# A helical minibinder against an archaeal DUF11 protein

The target is a DUF11 domain-containing protein from Candidatus Bathyarchaeota archaeon. Its site spans a helical patch, a set of strands and the adjoining loops, and presents a mixture of nonpolar, polar and charged side chains.

Target sequence: MRPLVPYSDPNFSKQVEFVLCQSLGACHSGEFTADDLNAPLGVPKKAGKIGNIFLSCEQSGKDDSATLSFTCDVRINAVSCLTTPPAIAHVSGEVSQQKTTVVAGDTGITQAVVNRAADTFNPGDIITYDLVITRTSSPTTEIRTPCIVVELEPHSPSY

The binder is an 88-residue miniprotein that meets this site mainly through its first two helices.

Starting sequence: SPSEEERRMARQRVLVILMIAKMVIRGLEIVLQGNYTEETRRYLERLMRLFEENYEEIREMMRRAGATEEELEEFRELVEELRRLGNQ

A model of the two together, with the target as the first chain:
Amino acid sequence: MRPLVPYSDPNFSKQVEFVLCQSLGACHSGEFTADDLNAPLGVPKKAGKIGNIFLSCEQSGKDDSATLSFTCDVRINAVSCLTTPPAIAHVSGEVSQQKTTVVAGDTGITQAVVNRAADTFNPGDIITYDLVITRTSSPTTEIRTPCIVVELEPHSPSY
Amino acid sequence: SPSEEERRMARQRVLVILMIAKMVIRGLEIVLQGNYTEETRRYLERLMRLFEENYEEIREMMRRAGATEEELEEFRELVEELRRLGNQ
């Protein structure tokens, strides 16, 4: 059995390592019906700042009679790094339930705004997230596969 | 355990790569509908080119991190879709 590749593996090109391996993320497979609080996201190995934060889902769900939405706060050592947490909501009559906050024009989304006064981290800092859902007991369809991506921008991007 | 944590980190690596590819595809679909800023379009195109230009290295990174054959095939399909959208 081949050993698993650790985070920040020097065998990969620096560009791929820096862009893809310096992103923290978590995905929930399947239906998402309950909060996931104080969940681990990662521990950076280099000092830096938070870059972009994106929220996405394969299915935003459906409930035309009530709010169906989810939001994600991101914290460095238990302190939020967000002025505005990203959010995704069902919107009645929408054409697609696959959504991302990367583009402002997607339906029913709120883009993250990073708090630049609280965006720095040091090696060993603990990054966590709260994924919070607003739903009734019986939406027509559930939220599926919410994912959070947090880009890290190390102060020294080369090796 | 360190082995359990290493497995969790490797698993997250695979999922994050697939998720970023899907996010870029969805973002580019919206850009093609005309609802974008130039900053967002350039960001998405940069990620698209990263995936296309480094396909084999990223695939190997996923494989070494324990990606299943189904996940590697999904990645191949996602990159093909990125290429199709980039040619529009």
């Amino acid at each position: 059995m081949r050993p698993l590749v650790p985070y920040s593996d020097p065998n990969f090109s620096k560009q791929v390592e820096f862009v893809l391996c310096q992103s923290l993320g978590a995905c929930h497979s399947g239906e998402f019906t309950a909060d996931d609080l104080n969940a681990p996201l990662g521990v950076p190995k280099k000092a830096g700042k938070i870059g972009n934060i994106f929220l996405s889902c394969e299915q935003s769900g459906k409930d035309d009679s009530a709010t169906l939405s989810f939001t994600c706060d991101v914290r460095i050592n238990a302190v939020s790094c967000l002025t505005t947490p990203p959010a995704i909501a069902h919107v009645s009559g929408e054409v697609s339930q696959q959504k991302t906050t990367v583009v402002a024009g997607d339906t029913g989304i709120t883009q993250a705004v990073v708090n630049r006064a609280a965006d720095t981290f040091n090696p060993g800092d603990i990054i966590t997230y709260d994924l919070v859902i607003t739903r009734t007991s019986s939406p027509t369809t559930e939220i599926r596969t919410p994912c959070i991506v947090v880009e890290l921008e190390p102060h020294s991007p080369s090796y | 355990s360190p082995s359990e944590e290493e497995r969790r980190m490797a698993r997250q690596r695979v999922l994050v790569i697939l998720m970023i590819a899907k996010m870029v595809i969805r973002g580019l679909e919206i850009v093609l509908q005309g609802n974008y800023t130039e900053e967002t379009r350039r960001y998405l195109e940069r990620l698209m080119r990263l995936f296309e230009e480094n396909y084999e290295e990223i695939r190997e990174m996923m494989r070494r991190a324990g990606a299943t054959e189904e996940e590697l095939e999904e990645f191949r399909e996602l990159v093909e879709e990125l290429r199709r959208l980039g040619n529009q």

All structures and binding outcomes described here come from computational prediction, and none has been measured experimentally. Each step makes one mutation in the template, the best binder design up to that point, and is judged against it.

## The binder's loop and the end of helix 2

The first step is N35->Y, in the loop after helix 1, where the asparagine only grazes target V103 and G105. The variant ranks lower and is set aside. The tyrosine rests against target G105, while binder E57, far along helix 2, loses its contact with target F12 and its hydrogen bond to the backbone of target S13. A bulky ring at one end of the interface may disturb the seating of the other.

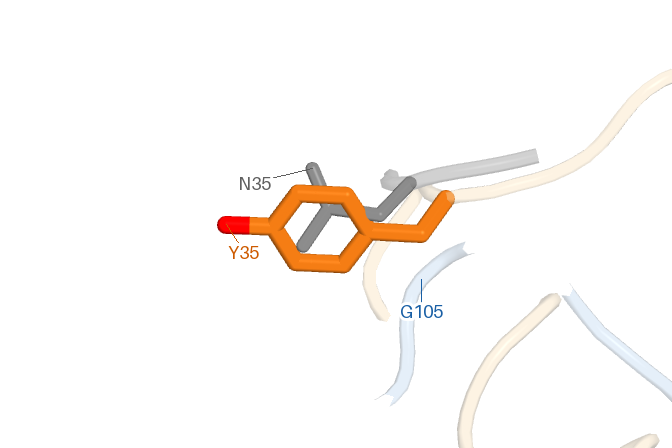
N35->Y beside target G105, with the old side chain in gray, the new one in orange and the target in blue. Here and below, any dashes link polar atoms that lie close in one sampled model; the discussion ignores those that don't recur across predictions.

M62->L changes a helix 2 methionine that has no lasting contact with the target. The mutation is predicted to improve binding and enters the template. Leucine makes no lasting contact either, so the interface does not explain the gain. A less flexible side chain may help the binder's helices settle together.

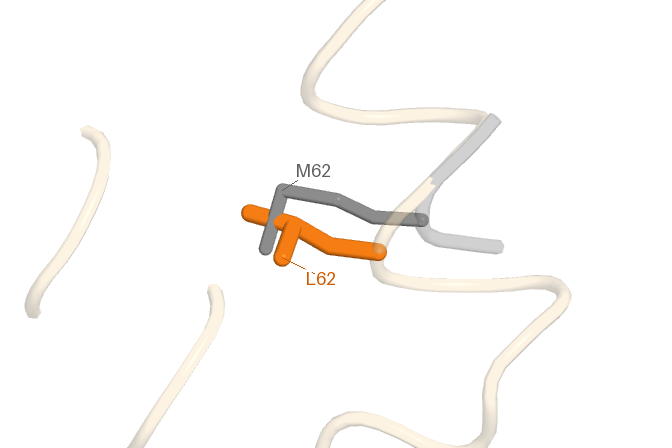
M62->L, with no target residue near enough to be drawn.

## The two ends of helix 1

I30->K replaces an isoleucine that lies against target V103, G105 and D106. This design ranks lower, and I30 stays. The lysine keeps the V103 contact, leaves G105 and forms a salt bridge with D106. Hydrogen bonds also appear from binder R26 to target Q97 and from binder N35 to the backbone of target G105. These polar gains perhaps fail to repay the cost of drawing a charge out of water and giving up a compact nonpolar group.

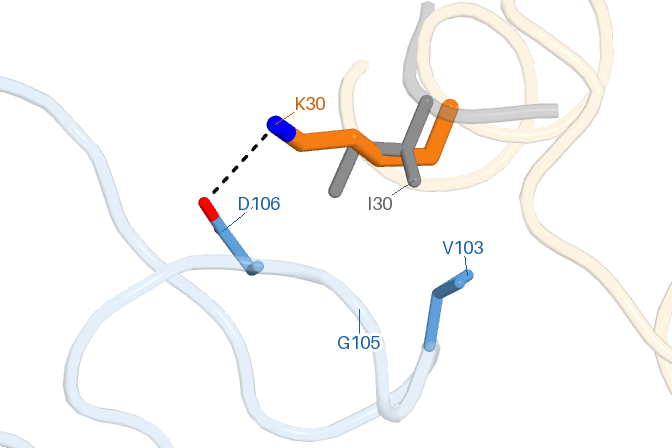
I30->K with target V103, G105 and D106.

Near the start of the helix, E6->D shortens a glutamate that touches target P3. The ranking is essentially unchanged, so the template keeps E6. Aspartate makes no persistent contact, and binder L50 loses touch with target Q15, suggesting that neither peripheral contact contributes much.

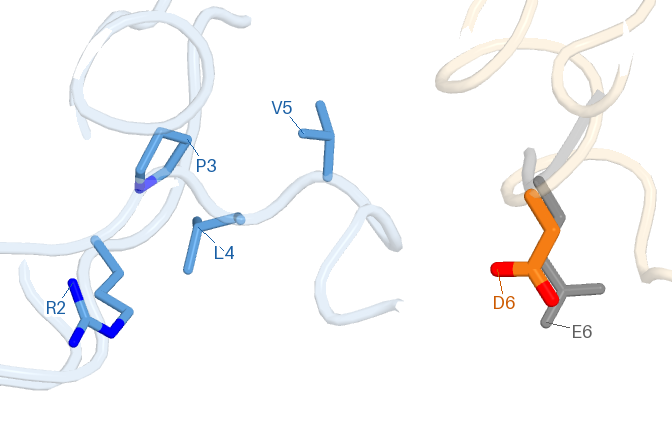
E6->D near target R2, P3, L4 and V5.

## The target's helical patch

Binder L50, on helix 2, sits among target Q15, V16, V19 and L20. The mutation L50->R is predicted to impair binding and is dropped. Arginine only brushes V19 and L20, and the binder shifts. Helix 1 gains contacts with target Y7, F12 and C27, while binder N54 leaves target V16 and binder E57 loses its F12 contact and its bond to the S13 backbone. The valine and leucine surface probably offers a charged group little in exchange for lost water.

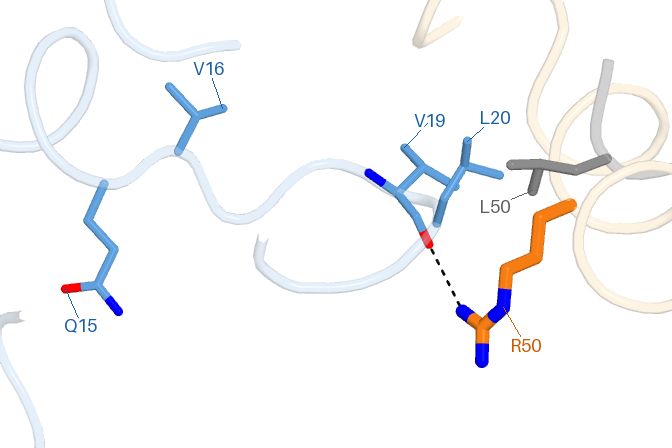
L50->R with target Q15, V16, V19 and L20.

## Around the target's strands and acidic residues

K22->E reverses the charge of a helix 1 lysine that forms a salt bridge with target E58. The variant ranks far lower, and K22 is retained. The binder can no longer be placed reliably, so new contacts cannot be assigned. The likely cause is that attraction to E58 becomes repulsion.

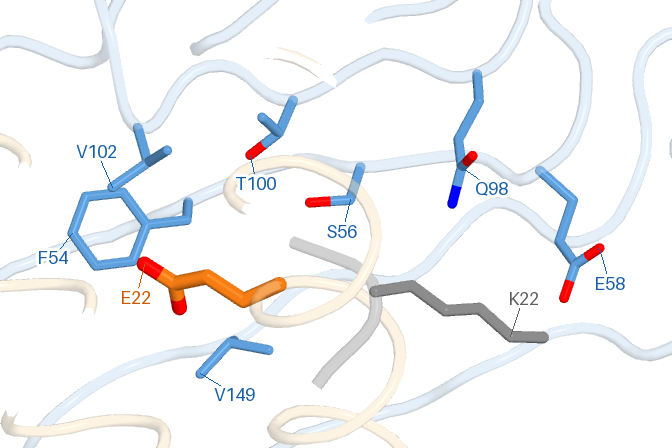
K22->E, laid onto the earlier design's pose, with target residues including F54, S56, E58 and Q98.

The next step, M23->E, alters a methionine nestled against target F54, T100 and V102. It is predicted to be very harmful and is discarded. The bound arrangement is again uncertain. Burying a carboxylate against phenylalanine and valine would presumably be costly, whereas methionine can mold itself to such a surface.

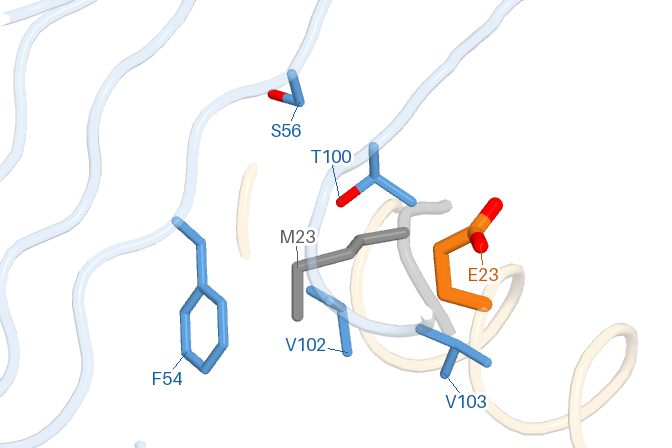
M23->E with target F54, S56, T100, V102 and V103.

R26->E acts on an arginine that lies along target Q98 and T100, donates a hydrogen bond to the Q98 backbone and pairs with target D106. This design ranks far below the template, which keeps R26. No dependable model of the complex emerges. Glutamate cannot donate that hydrogen bond and would repel D106, either of which could contribute to the loss.

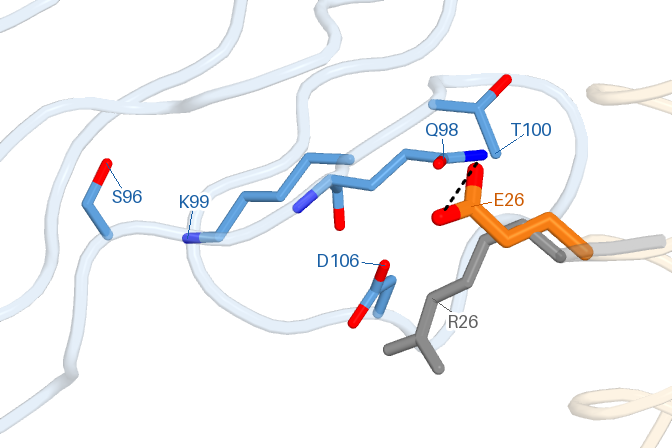
R26->E with target S96, Q98, K99, T100 and D106.

On helix 3, E74->R replaces a glutamate that sits near the like charge of target E58. The mutation is predicted to be harmless but brings no gain, and it is not adopted. Arginine finds no regular partner on the target. The original repulsion may be weak, perhaps because water screens it.

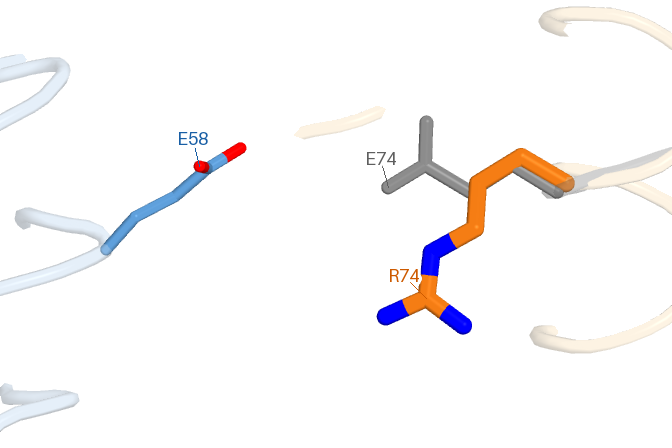
E74->R with target E58.

## Where the target's loops and strands meet the helices

T40->E changes a threonine early in helix 2 that contacts target V103. The variant ranks higher and becomes the template, now carrying M62->L/T40->E. Glutamate keeps the V103 contact, reaches target M1, and forms hydrogen bonds with target Q111 and the backbone of target A104. Its extra length seems to bring acceptor oxygens within reach of donors that threonine leaves unused.

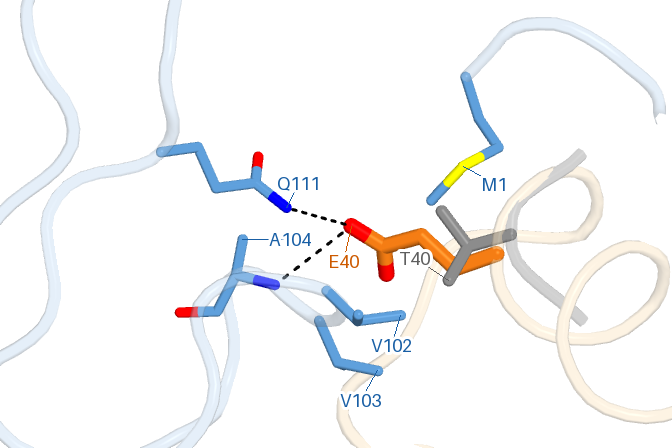
T40->E with target M1, V102, V103, A104 and Q111.

One turn along, Y43->Q replaces a tyrosine that contacts target M1, L4, F54 and E151 and hydrogen bonds to E151. The change is predicted to impair binding, so Y43 remains. Glutamine retains only the F54 contact, although binder M61 gains one with target L20. The smaller amide probably cannot match a broad ring that also positions a hydroxyl for E151.

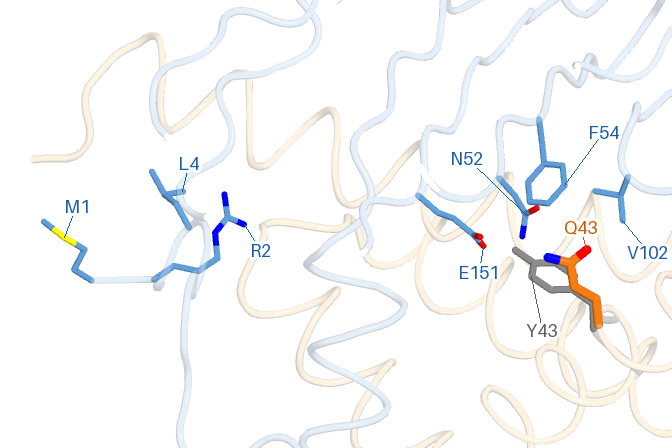
Y43->Q with target residues including M1, L4, F54 and E151.

Binder M19, on helix 1, rests on target S56, C57 and C147. With M19->R the design ranks about level with the template, which is left as it is. Arginine lies against target C27 and C147, hydrogen bonds to the backbones and side chains of target S56 and T145, and forms a salt bridge with target E58. Binder M23 also gains contacts with target S56 and V149. This richer network may only just repay the cost of dehydrating and immobilizing an arginine.

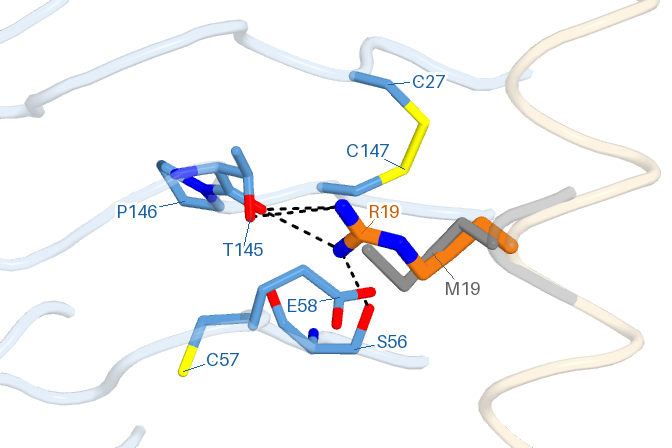
M19->R with target residues including C27, S56, E58, T145 and C147.

E40->L exchanges the glutamate that touches target M1 and V103 and bonds to A104 and Q111. The variant ranks lower, and E40 stays. Leucine holds only V103. Binder V16 gains a contact with target A26, but binder R26 loses its bond to the Q98 backbone, and binder N35 and L44 leave target G105 and V102, respectively. Since both threonine and leucine trail glutamate, its hydrogen bonds are the likely advantage.

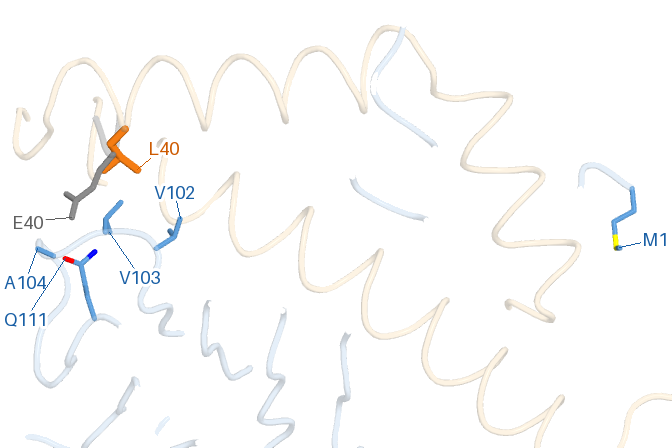
E40->L with target M1, V102, V103, A104 and Q111.

## The rim of the helical patch

E57->Y puts an aromatic ring in place of a helix 2 glutamate that contacts target F12 and S13. Predicted binding hardly changes, and the mutation is not carried forward. Tyrosine gives up F12, lies against target S13, V16 and E17, and hydrogen bonds to E17. It appears to trade one set of rim contacts for another of similar worth.

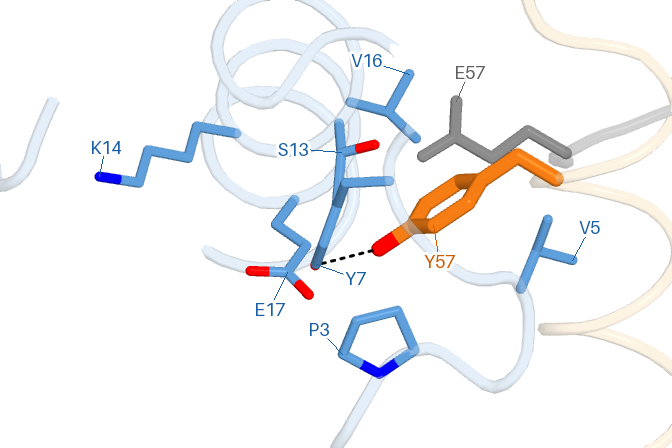
E57->Y with target residues including S13, V16 and E17.

## The target loop around V102 and V103

G27->M adds a side chain to helix 1, where glycine makes only glancing contact with target T100 and V103. The design ranks far lower and is set aside. Methionine reaches target V102 and V103, the backbone of binder K22 bonds to target Q98, and binder M61 meets target L20. However, binder I20 and N35 leave target V149 and G105, respectively, and binder E40 loses its bond to target Q111. Glycine may leave room for a close approach that methionine obstructs.

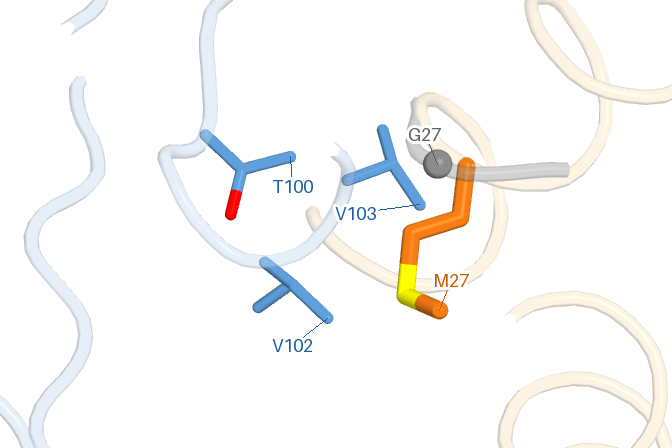
G27->M with target T100, V102 and V103.

I30->L substitutes an isomer for the isoleucine against target V103, G105 and D106. It is predicted to be harmless, with no benefit that would displace I30. Leucine keeps V103 and D106 but, like lysine, loses G105. That loss alone is therefore unlikely to explain the lysine result, and nonpolar character seems to matter more than exact shape.

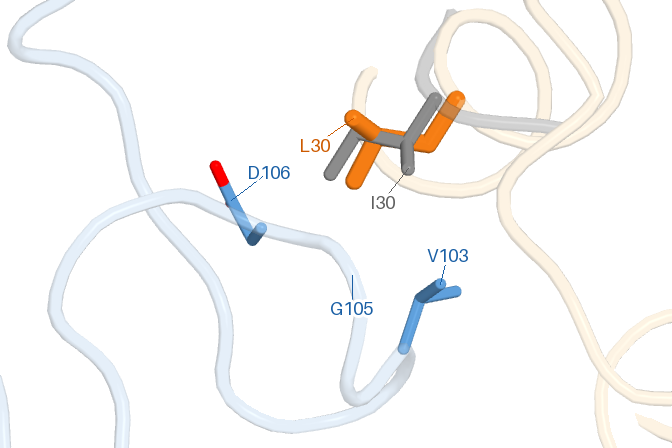
I30->L with target V103, G105 and D106.

L44->A trims a helix 2 leucine that leans on target V102. The mutation is predicted to impair binding severely, and L44 is kept. Alanine has no persistent contact with the target. Binder M19 leaves target C57, and binder L50 leaves target L20, which binder M61 now touches. Such scattered changes suggest that leucine both covers V102 and supports the placement of the helices.

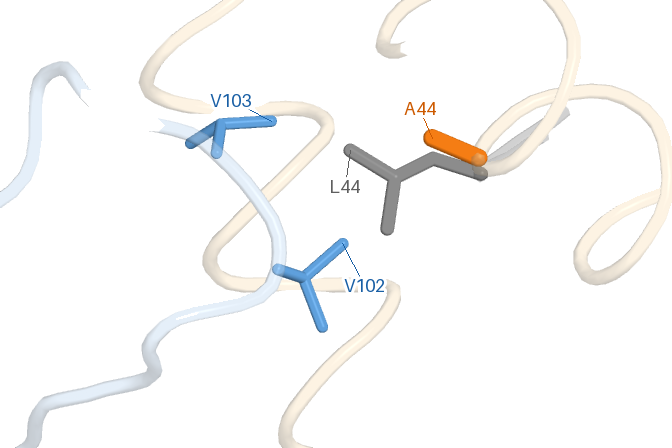
L44->A with target V102 and V103.

## The interface as a whole

The best design overall is M62->L/T40->E. It ranks far higher than the starting design, and its interface is predicted with confidence.

Final sequence: SPSEEERRMARQRVLVILMIAKMVIRGLEIVLQGNYTEEERRYLERLMRLFEENYEEIREMLRRAGATEEELEEFRELVEELRRLGNQ

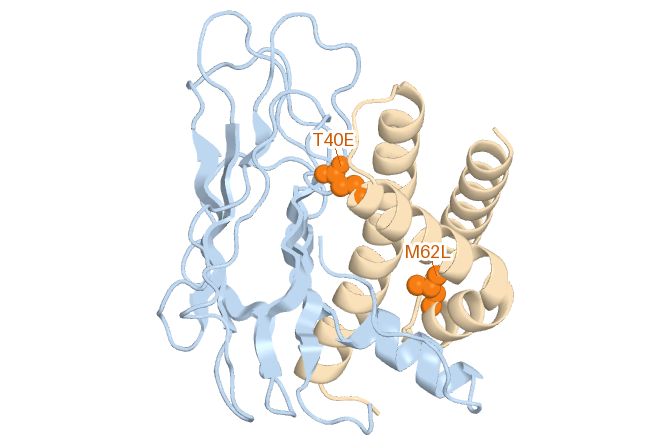
The whole final complex, with the target in pale blue, the binder in pale orange and the side chains of M62->L/T40->E as orange spheres.

The predictions favor a binder that covers the target's nonpolar surfaces with matching side chains: M23 against target F54 and V102, L44 against target V102, and L50 against target V16, V19 and L20. Binder position 30 suits isoleucine or leucine, and position 43 suits a tyrosine that spans target F54 and E151. Glycine is favored over bulky methionine at position 27, and leucine over methionine at position 62, away from direct contact.

The favored charges have specific partners: binder K22 with target E58, binder R26 with target D106 and the Q98 backbone, and binder E40 with target Q111 and the A104 backbone. Binder positions 6, 19, 57 and 74 tolerate the replacements tried, and added contacts alone do not ensure better predicted binding. The predictions argue against acidic residues at 22, 23 and 26, positive charges at 30 and 50, bulk at 27 and 35, a nonpolar residue at 40, and smaller side chains at 43 and 44.